# Substitutions in a nanobody against a GNAT family acetyltransferase

The target is a GNAT family acetyltransferase from Staphylococcaceae: MEIKLVDTFDNSYLDTIYKTYQSVGWLNHNKDNIESILKNSTHNVFAIHNSKVIGIGRALSDGVFNAAIYDVIVRPEYQNLKIGSRIVNDLLEQIGDVSCIHLISTTGKIEFYNKQGFKKLKTAMAIYQSEKLKMAYTE

The starting nanobody, numbered sequentially rather than by an antibody scheme: QLQLVESGGGLVQAGGSMRLSCAASGSISPYNMGWHRQAPGKQRELVAAIDSGKTAYDDSVKGRFTISRDNTKNTVYLQMNSLKVEDTAVYYCARGDGRYVGEYDYWGQGTQVTVSS

Predicted complex (target, then binder):
């Protein structure tokens, strides 16, 4: 199975990217806000198979000190093929030499990111505007 | 550890109806939930998803299947109407925890649905 990684957002892929967000149940991601977040990200990765974007990752980096990784997702039918680790590694290479690269993992993916070299933070803090998300993801 | 247990599968004649249930051992309210299916020799595919009151369906099931949830019972449902032989598959329930990095994190073991002609 040949899966290619590309780092350039092409608007012709917006529909297939949208289906990838839907495939993991992120239904609040519509085409307009997907286009916006990808264009505002400093780094993107798209895993392509048969003209479909089946995996995505994005990052925001200042290029000097800090970067954050977001939206590392792979369509369920492709998830046992190490595509997620390829996406993360590609983002790490694109980001390059900064002081800190961080992310917020789901509870089910902590070990996956540990194997990629990430460590849990002792003092991470977040504000969730949604009360439901605050209750679900904070102490 | 969160567990998802599907029930309600079985044998049904084409044109019939069936309702699948997915009981979670913990809260489902703020999370995205989904039903997937895998037919013999096919890749697993999304059937229906529900996220903060929004729903999405695979084109092959639109108008026939309905996903719903009861947050007080931590249960997700899939109502399947006008069943076709091609709906035969193992159906899996899934929960996704995060919106920053990650996918569906928890999967049930599946329930078999067989549609006979």
């Amino acid at each position: 199975m040949e899966i290619k990684l590309v780092d350039t957002f092409d608007n012709s892929y917006l529909d297939t990217i949208y289906k990838t967000y839907q495939s993991v149940g992120w239904l609040n991601h519509n085409k307009d806000n997907i286009e916006s977040i990808l264009k505002n990200s400093t780094h993107n990765v798209f895993a392509i198979h048969n003209s479909k974007v089946i995996g995505i990752g994005r990052a925001l980096s200042d290029g000097v000190f800090n970067a954050a990784i977001y939206d590392v997702i792979v369509r369920p039918e492709y998830q046992n093929l190490k595509i997620g680790s390829r996406i993360v590694n590609d983002l790490l290479e694109q980001i390059g030499d900064v002081s800190c690269i961080h992310l917020i993992s789901t509870t089910g993916k902590i070990e996956f990111y540990n194997k990629q070299g990430f460590k849990k933070l002792k003092t991470a803090m977040a504000i969730y505007q949604s009360e439901k998300l605050k209750m679900a993801y904070t102490e | 550890q969160l567990q998802l247990v599907e029930s309600g599968g079985g044998l049904v004649q084409a044109g019939g109806s069936m309702r699948l249930s997915c009981a979670a051992s913990g809260s489902i309210s703020p999370y995205n939930m989904g039903w997937h299916r895998q037919a013999p020799g096919k890749q697993r595919e999304l059937v229906a998803a529900i996220d903060s009151g929004k729903t999405a369906y695979d084109d092959s099931v639109k108008g026939r299947f309905t996903i719903s949830r009861d947050n007080t019972k931590n249960t997700v449902y899939l109502q399947m109407n006008s069943l076709k032989v091609e709906d035969t598959a193992v159906y899996y329930c899934a929960r996704g925890d995060g919106r920053y990095v990650g996918e569906y994190d928890y999967w049930g073991q599946g329930t078999q649905v067989t549609v006979s002609s």

Every structure and outcome here is a computed prediction, and nothing is measured.

## Step 1

Problem: The starting nanobody is the first template, meaning the best design so far. Give a verdict on I50->W with Y100->N: tighter, looser, or the same predicted binding?

Solution: About the same, so the template stays. In CDR2, position 50 only grazes target L27 with either side chain. In CDR3, asparagine at 100 loses tyrosine's contact with target Y128 but still meets target Y70 and I104. The backbone hydrogen bond to target D71, which needs no ring, also survives.

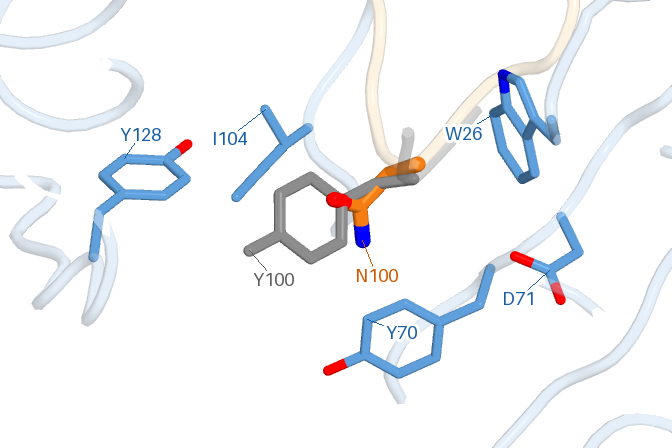
Y100->N, with the old side chain in gray, the new in orange, and target W26, Y70, D71, I104 and Y128 in blue. These views use one predicted model apiece and draw its polar contacts as dashes; the text goes by what most predictions agree on, which may be fewer bonds.

## Step 2

Problem: We would like to know whether V101->F with G102->S is a predicted upgrade, downgrade or lateral move.

Solution: A large downgrade. In the template's CDR3, V101 rests against target V72 and Y113, while G102 pairs its backbone with that of target V72. The variant cannot be placed reliably. Both substitutions add bulk and may crowd this close approach, but their effects cannot be separated.

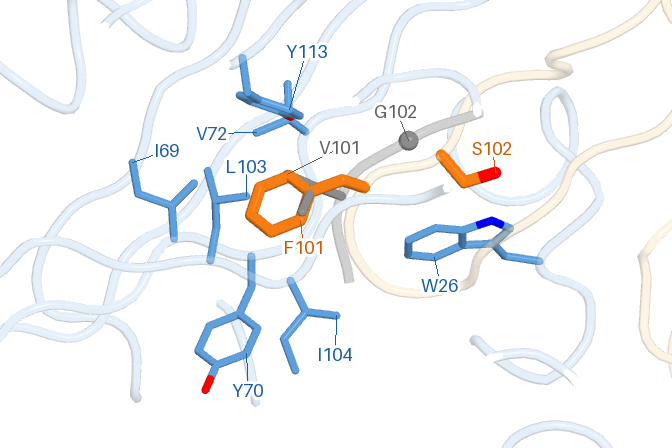
V101->F and G102->S near target W26, Y70, V72 and Y113.

## Step 3

Problem: What do K54->N and Y100->F together do to the predicted strength of the complex?

Solution: They weaken it. In the template, K54 of CDR2 lies against target L27 and N28, and Y100 against target Y70, I104 and Y128. The substitutions remove lysine's reach and charge and tyrosine's hydroxyl. With no dependable structure for the variant, it is unclear which loss matters.

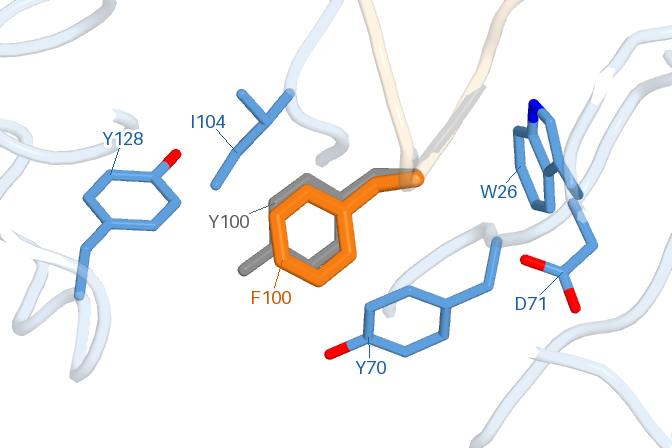
Y100->F among target Y70, D71, I104 and Y128.

## Step 4

Problem: What is expected to happen to binding when the nanobody carries R99->W?

Solution: Binding probably stays level, and the template is kept. Arginine at this CDR3 position only brushes target W26, D71 and L133, whereas tryptophan settles against target L133 and Y137. Its ring suits those hydrophobic neighbours, yet the added contact brings no clear predicted benefit.

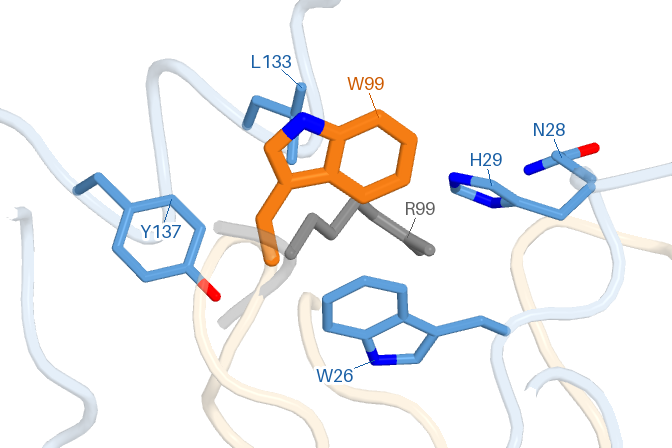
R99->W beside target W26, L133 and Y137.

## Step 5

Problem: Give a verdict on Y31->G: tighter, looser, or the same modelled binding?

Solution: Looser. Y31 in CDR1 leans on target Y137, and the glycine variant finds no convincing placement. Glycine removes the aromatic contact and makes the loop more flexible, either of which could account for the decline.

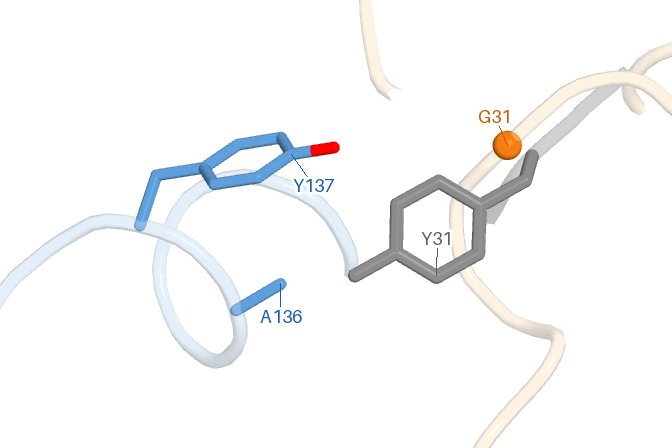
Y31->G next to target A136 and Y137.

## Step 6

Problem: Should Y100->N with G102->Q be considered a predicted upgrade, downgrade or lateral move?

Solution: A large downgrade. The template's Y100 and G102 form backbone hydrogen bonds with target D71 and V72, while the variant yields no trustworthy pose. Since asparagine at 100 is tolerated in step 1, suspicion falls on glutamine crowding the glycine site, although that substitution is not tested alone.

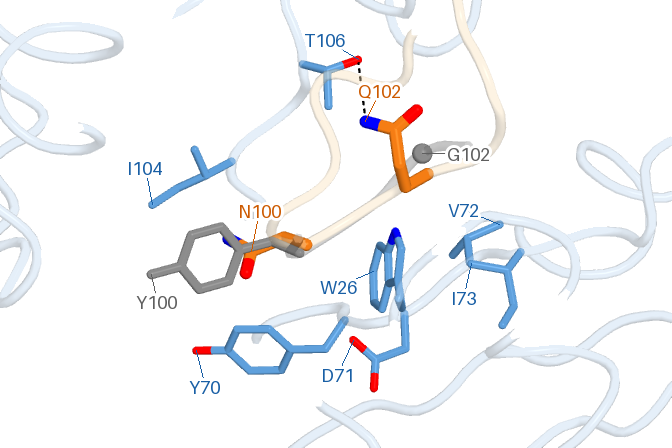
Y100->N and G102->Q near target W26, Y70, D71, V72 and I73.

## Step 7

Problem: What do S52->G and R99->I do to the computed strength of the complex?

Solution: They strengthen it, and both enter the template. S52 in CDR2 skims target N28, and glycine there makes no lasting contact. Isoleucine replaces the loosely engaged R99 and fits against target Y128 and Y137. Binder L46 also gains contact with target S23, and binder V101 with target T106. A branched hydrocarbon against aromatic rings is a plausible source of the gain, but neither substitution can take sole credit.

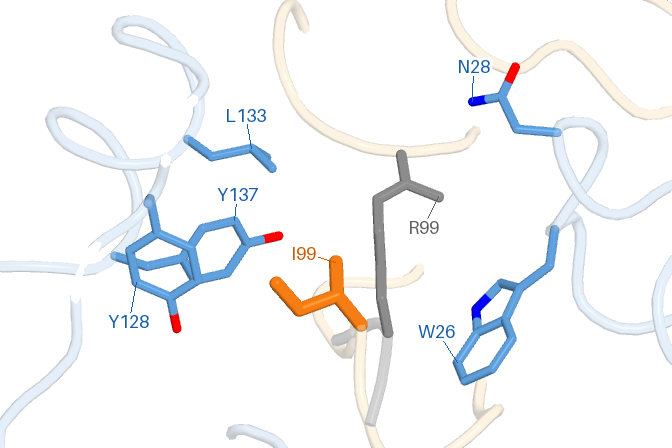
R99->I among target W26, Y128, L133 and Y137.

## Step 8

Problem: What happens to predicted binding when the new template receives I50->L?

Solution: It probably stays level, so I50 remains. Either isomer makes only glancing contact with target L27, which suggests that position 50 contributes little directly. Binder I99 picks up target L133, without evident benefit.

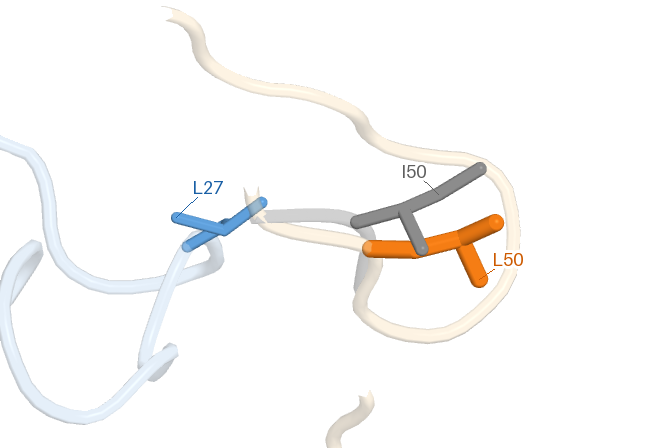
I50->L beside target L27.

## Step 9

Problem: Give a verdict on I50->V with G102->A: tighter, looser, or the same predicted binding?

Solution: Looser. Position 50 stays at the fringe of target L27. Alanine at 102 keeps the backbone bond to target V72 and adds contact with target V24, W26 and I73. However, binder D97 and G98 lose hydrogen bonds to target T107 and T106, and binder V101 trades target T106 for V72. Even a methyl group may displace CDR3, though valine at 50 could share the blame.

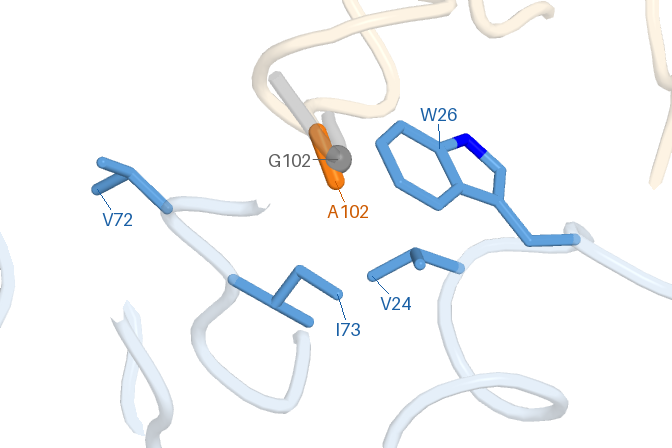
G102->A among target V24, W26, V72 and I73.

## Step 10

Problem: We would like to know how D51->V with I99->M is predicted to compare with the template.

Solution: It is a large downgrade. D51 in CDR2 touches target L27 and hydrogen-bonds to its backbone, which a valine side chain cannot do. Methionine is longer and more flexible than the I99 that meets target Y128 and Y137. The variant's pose is uncertain, and either change could be responsible.

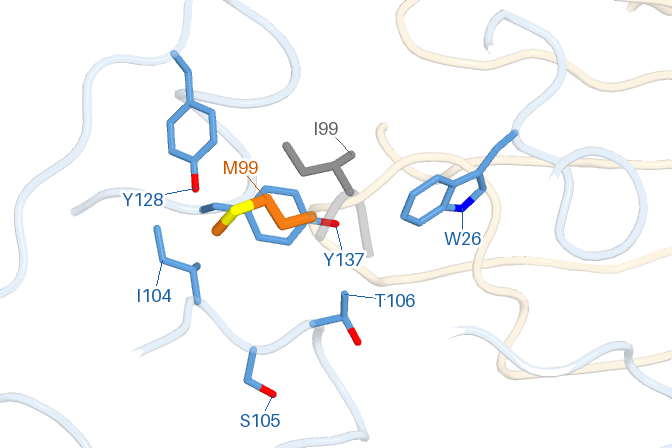
I99->M near target W26, T106, Y128 and Y137.

## Step 11

Problem: What does P30->I do to the modelled strength of the complex?

Solution: It weakens it. P30 in CDR1 sits against K132 and A136 on a target helix, and isoleucine reaches target M135 as well. Despite further packing gains in CDR3, binder Y31 leaves target Y137, and binder D97 and G98 lose hydrogen bonds to target T107 and T106. Proline's rigid ring may help hold the loops in position.

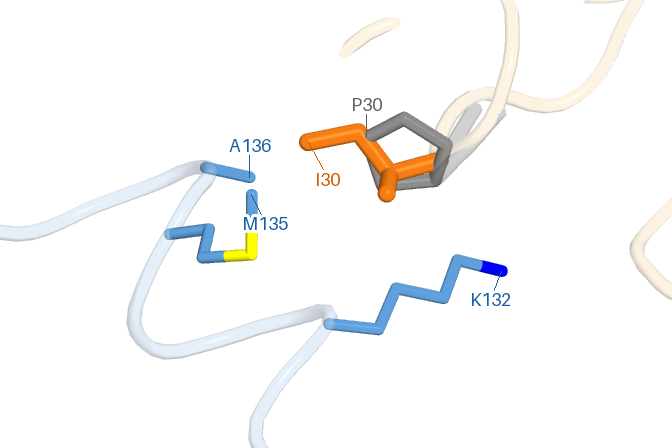
P30->I beside target K132, M135 and A136.

## Step 12

Problem: What is expected to happen to binding when the nanobody carries Y104->W?

Solution: Binding probably improves, and W104 joins the template. Tyrosine at this CDR3 position contacts target V24 and hydrogen-bonds to the backbone of target G25. Tryptophan spreads across target S23, V24 and G25 and bonds to the S23 backbone. Its broader ring, still able to donate a hydrogen bond, seems to suit this helix end. Binder N32 gains a bond to target V24, although binder H36 loses contact with target P76 and binder D97 loses its bond to target T107.

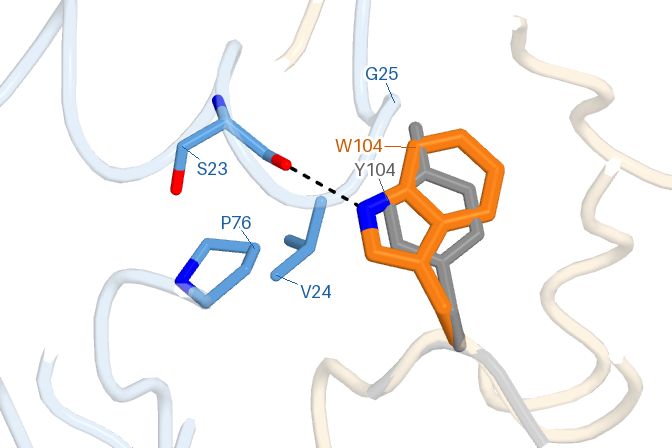
Y104->W with target S23, V24, G25 and P76.

## Step 13

Problem: Give a verdict on Y100->W: tighter, looser, or the same computed binding?

Solution: Looser. Tryptophan retains target Y70, I104 and the backbone bond to D71, but gives up target Y128, and binder V101 slips off target V72. Asparagine also loses Y128 in step 1 with no net penalty, so excess bulk disturbing the loop is the likelier explanation.

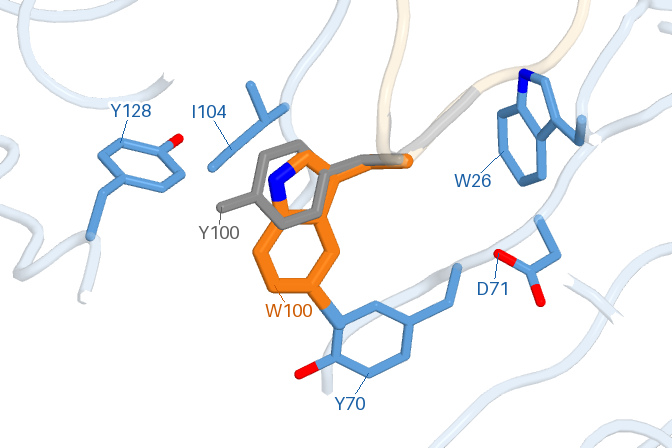
Y100->W among target Y70, D71, I104 and Y128.

## Step 14

Problem: Should G98->F be considered a predicted upgrade, downgrade or lateral move?

Solution: A downgrade. G98 in CDR3 hydrogen-bonds through its backbone to target W26. Phenylalanine instead lies against target K132, L133, A136 and Y137. Other contacts appear, including a salt bridge from binder D51 to target K132, but binder Y31 and D97 lose their holds on target Y137, and binder I99 leaves target Y128. The ring appears to make room at its neighbours' expense.

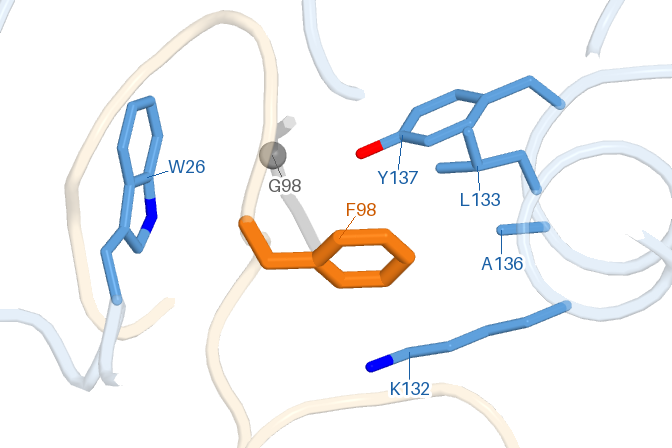
G98->F near target W26, K132, L133, A136 and Y137, with the old binder laid onto the new pose.

## Step 15

Problem: What does E103->N do to the predicted strength of the complex?

Solution: It strengthens it, and N103 is carried forward. Glutamate at this CDR3 position forms a salt bridge with target K109 and a hydrogen bond with target Q79. Asparagine simply rests against K109, while binder D97 regains its bond to target T107. The local contacts do not explain the gain, though a shorter, neutral residue may let the loop settle better.

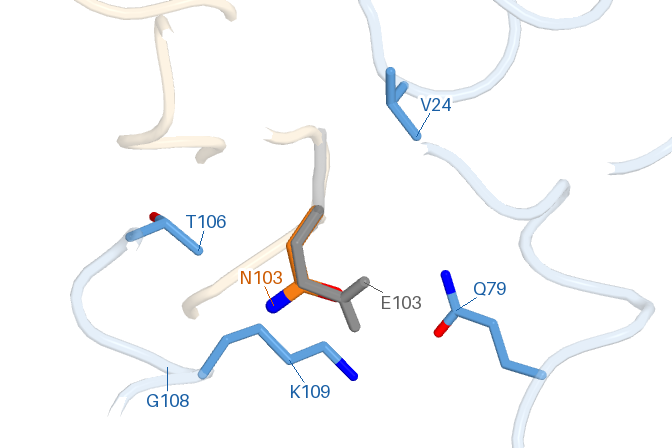
E103->N near target Q79, T106, G108 and K109.

## Step 16

Problem: What happens to modelled binding when the nanobody carries D97->I?

Solution: It probably deteriorates sharply. D97 in CDR3 hydrogen-bonds to target T107 through its side chain and to target Y137 through its backbone. Isoleucine exchanges these bonds for packing against target T106, L133 and Y137. Among other shifts, binder Y31 loses target Y137 and binder G98 its bond to target W26. Hydrophobic contact seems a poor replacement for this polar network.

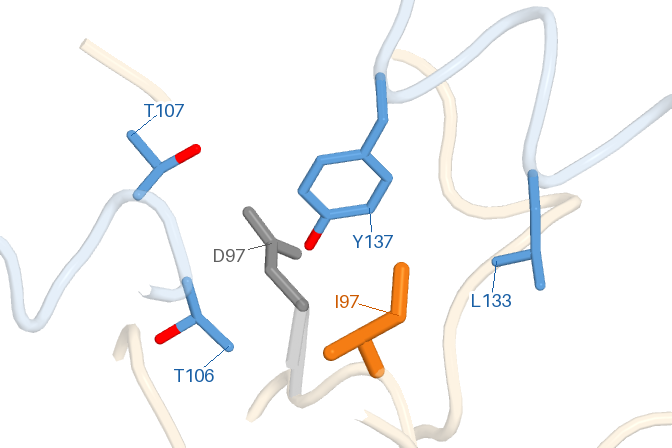
D97->I among target T106, T107, L133 and Y137.

## Step 17

Problem: Give a verdict on G98->D: tighter, looser, or the same predicted binding?

Solution: Much looser. Glycine's backbone bonds to target W26 and T106 give way to a faint contact with W26. Some contacts form elsewhere, but binder Y31, D97 and V101 lose their links to target Y137, T107 and T106, respectively. As phenylalanine also does harm here, the trouble may be fitting a side chain at all, with charge perhaps adding to the cost.

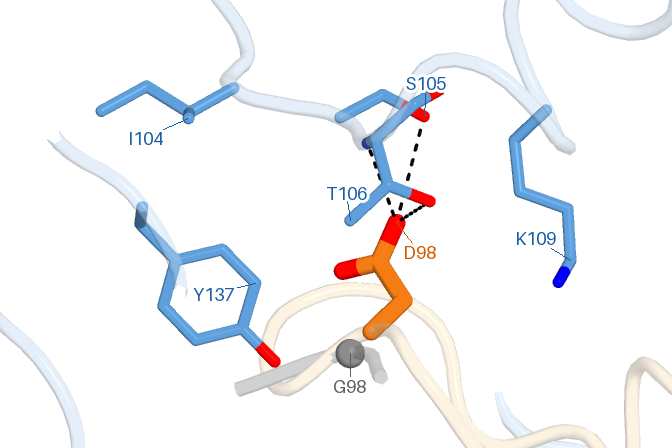
G98->D near target I104, S105, T106, K109 and Y137.

## What the target wants from a binder

The best design carries S52->G, R99->I, E103->N and Y104->W, and is predicted to be far better than the start, with a confidently modelled interface.

Its sequence is: QLQLVESGGGLVQAGGSMRLSCAASGSISPYNMGWHRQAPGKQRELVAAIDGGKTAYDDSVKGRFTISRDNTKNTVYLQMNSLKVEDTAVYYCARGDGIYVGNWDYWGQGTQVTVSS

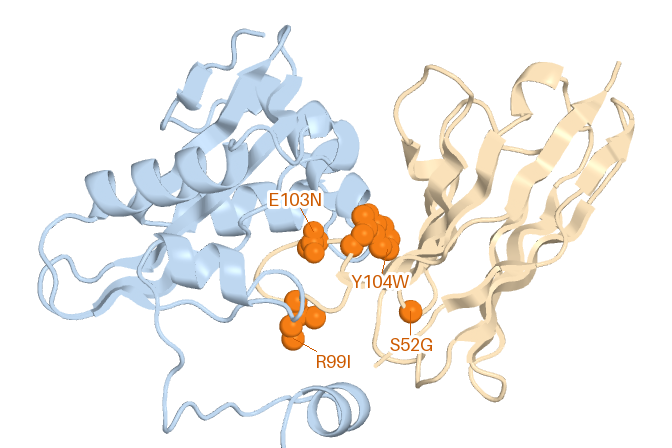
The whole final complex, with the target pale blue, the binder pale orange, and side chains that differ from the start as orange spheres.

The predictions favor a CDR3 that lays its backbone close to the target. Glycine is preferred at binder positions 98 and 102, where the backbone bonds to target W26, T106 and V72. Between them, binder I99, Y100 and V101 cover a largely aromatic surface that includes target Y70, Y113, Y128 and Y137. Binder D97 and D105 supply hydrogen bonds to the target loop from T106 to G108. Neutral asparagine is favored over glutamate at 103, and tryptophan over tyrosine at 104.

Outside CDR3, the predictions favor keeping rigid P30 and aromatic Y31 against the target helix bearing A136 and Y137. In CDR2, binder A49, D51, K54 and A56 surround target L27, while position 50 appears tolerant.

They disfavor side chains at the CDR3 glycines, a larger ring at 100, and isoleucine in place of D97. Extra local packing is a poor guide, since it often comes at the cost of contacts elsewhere.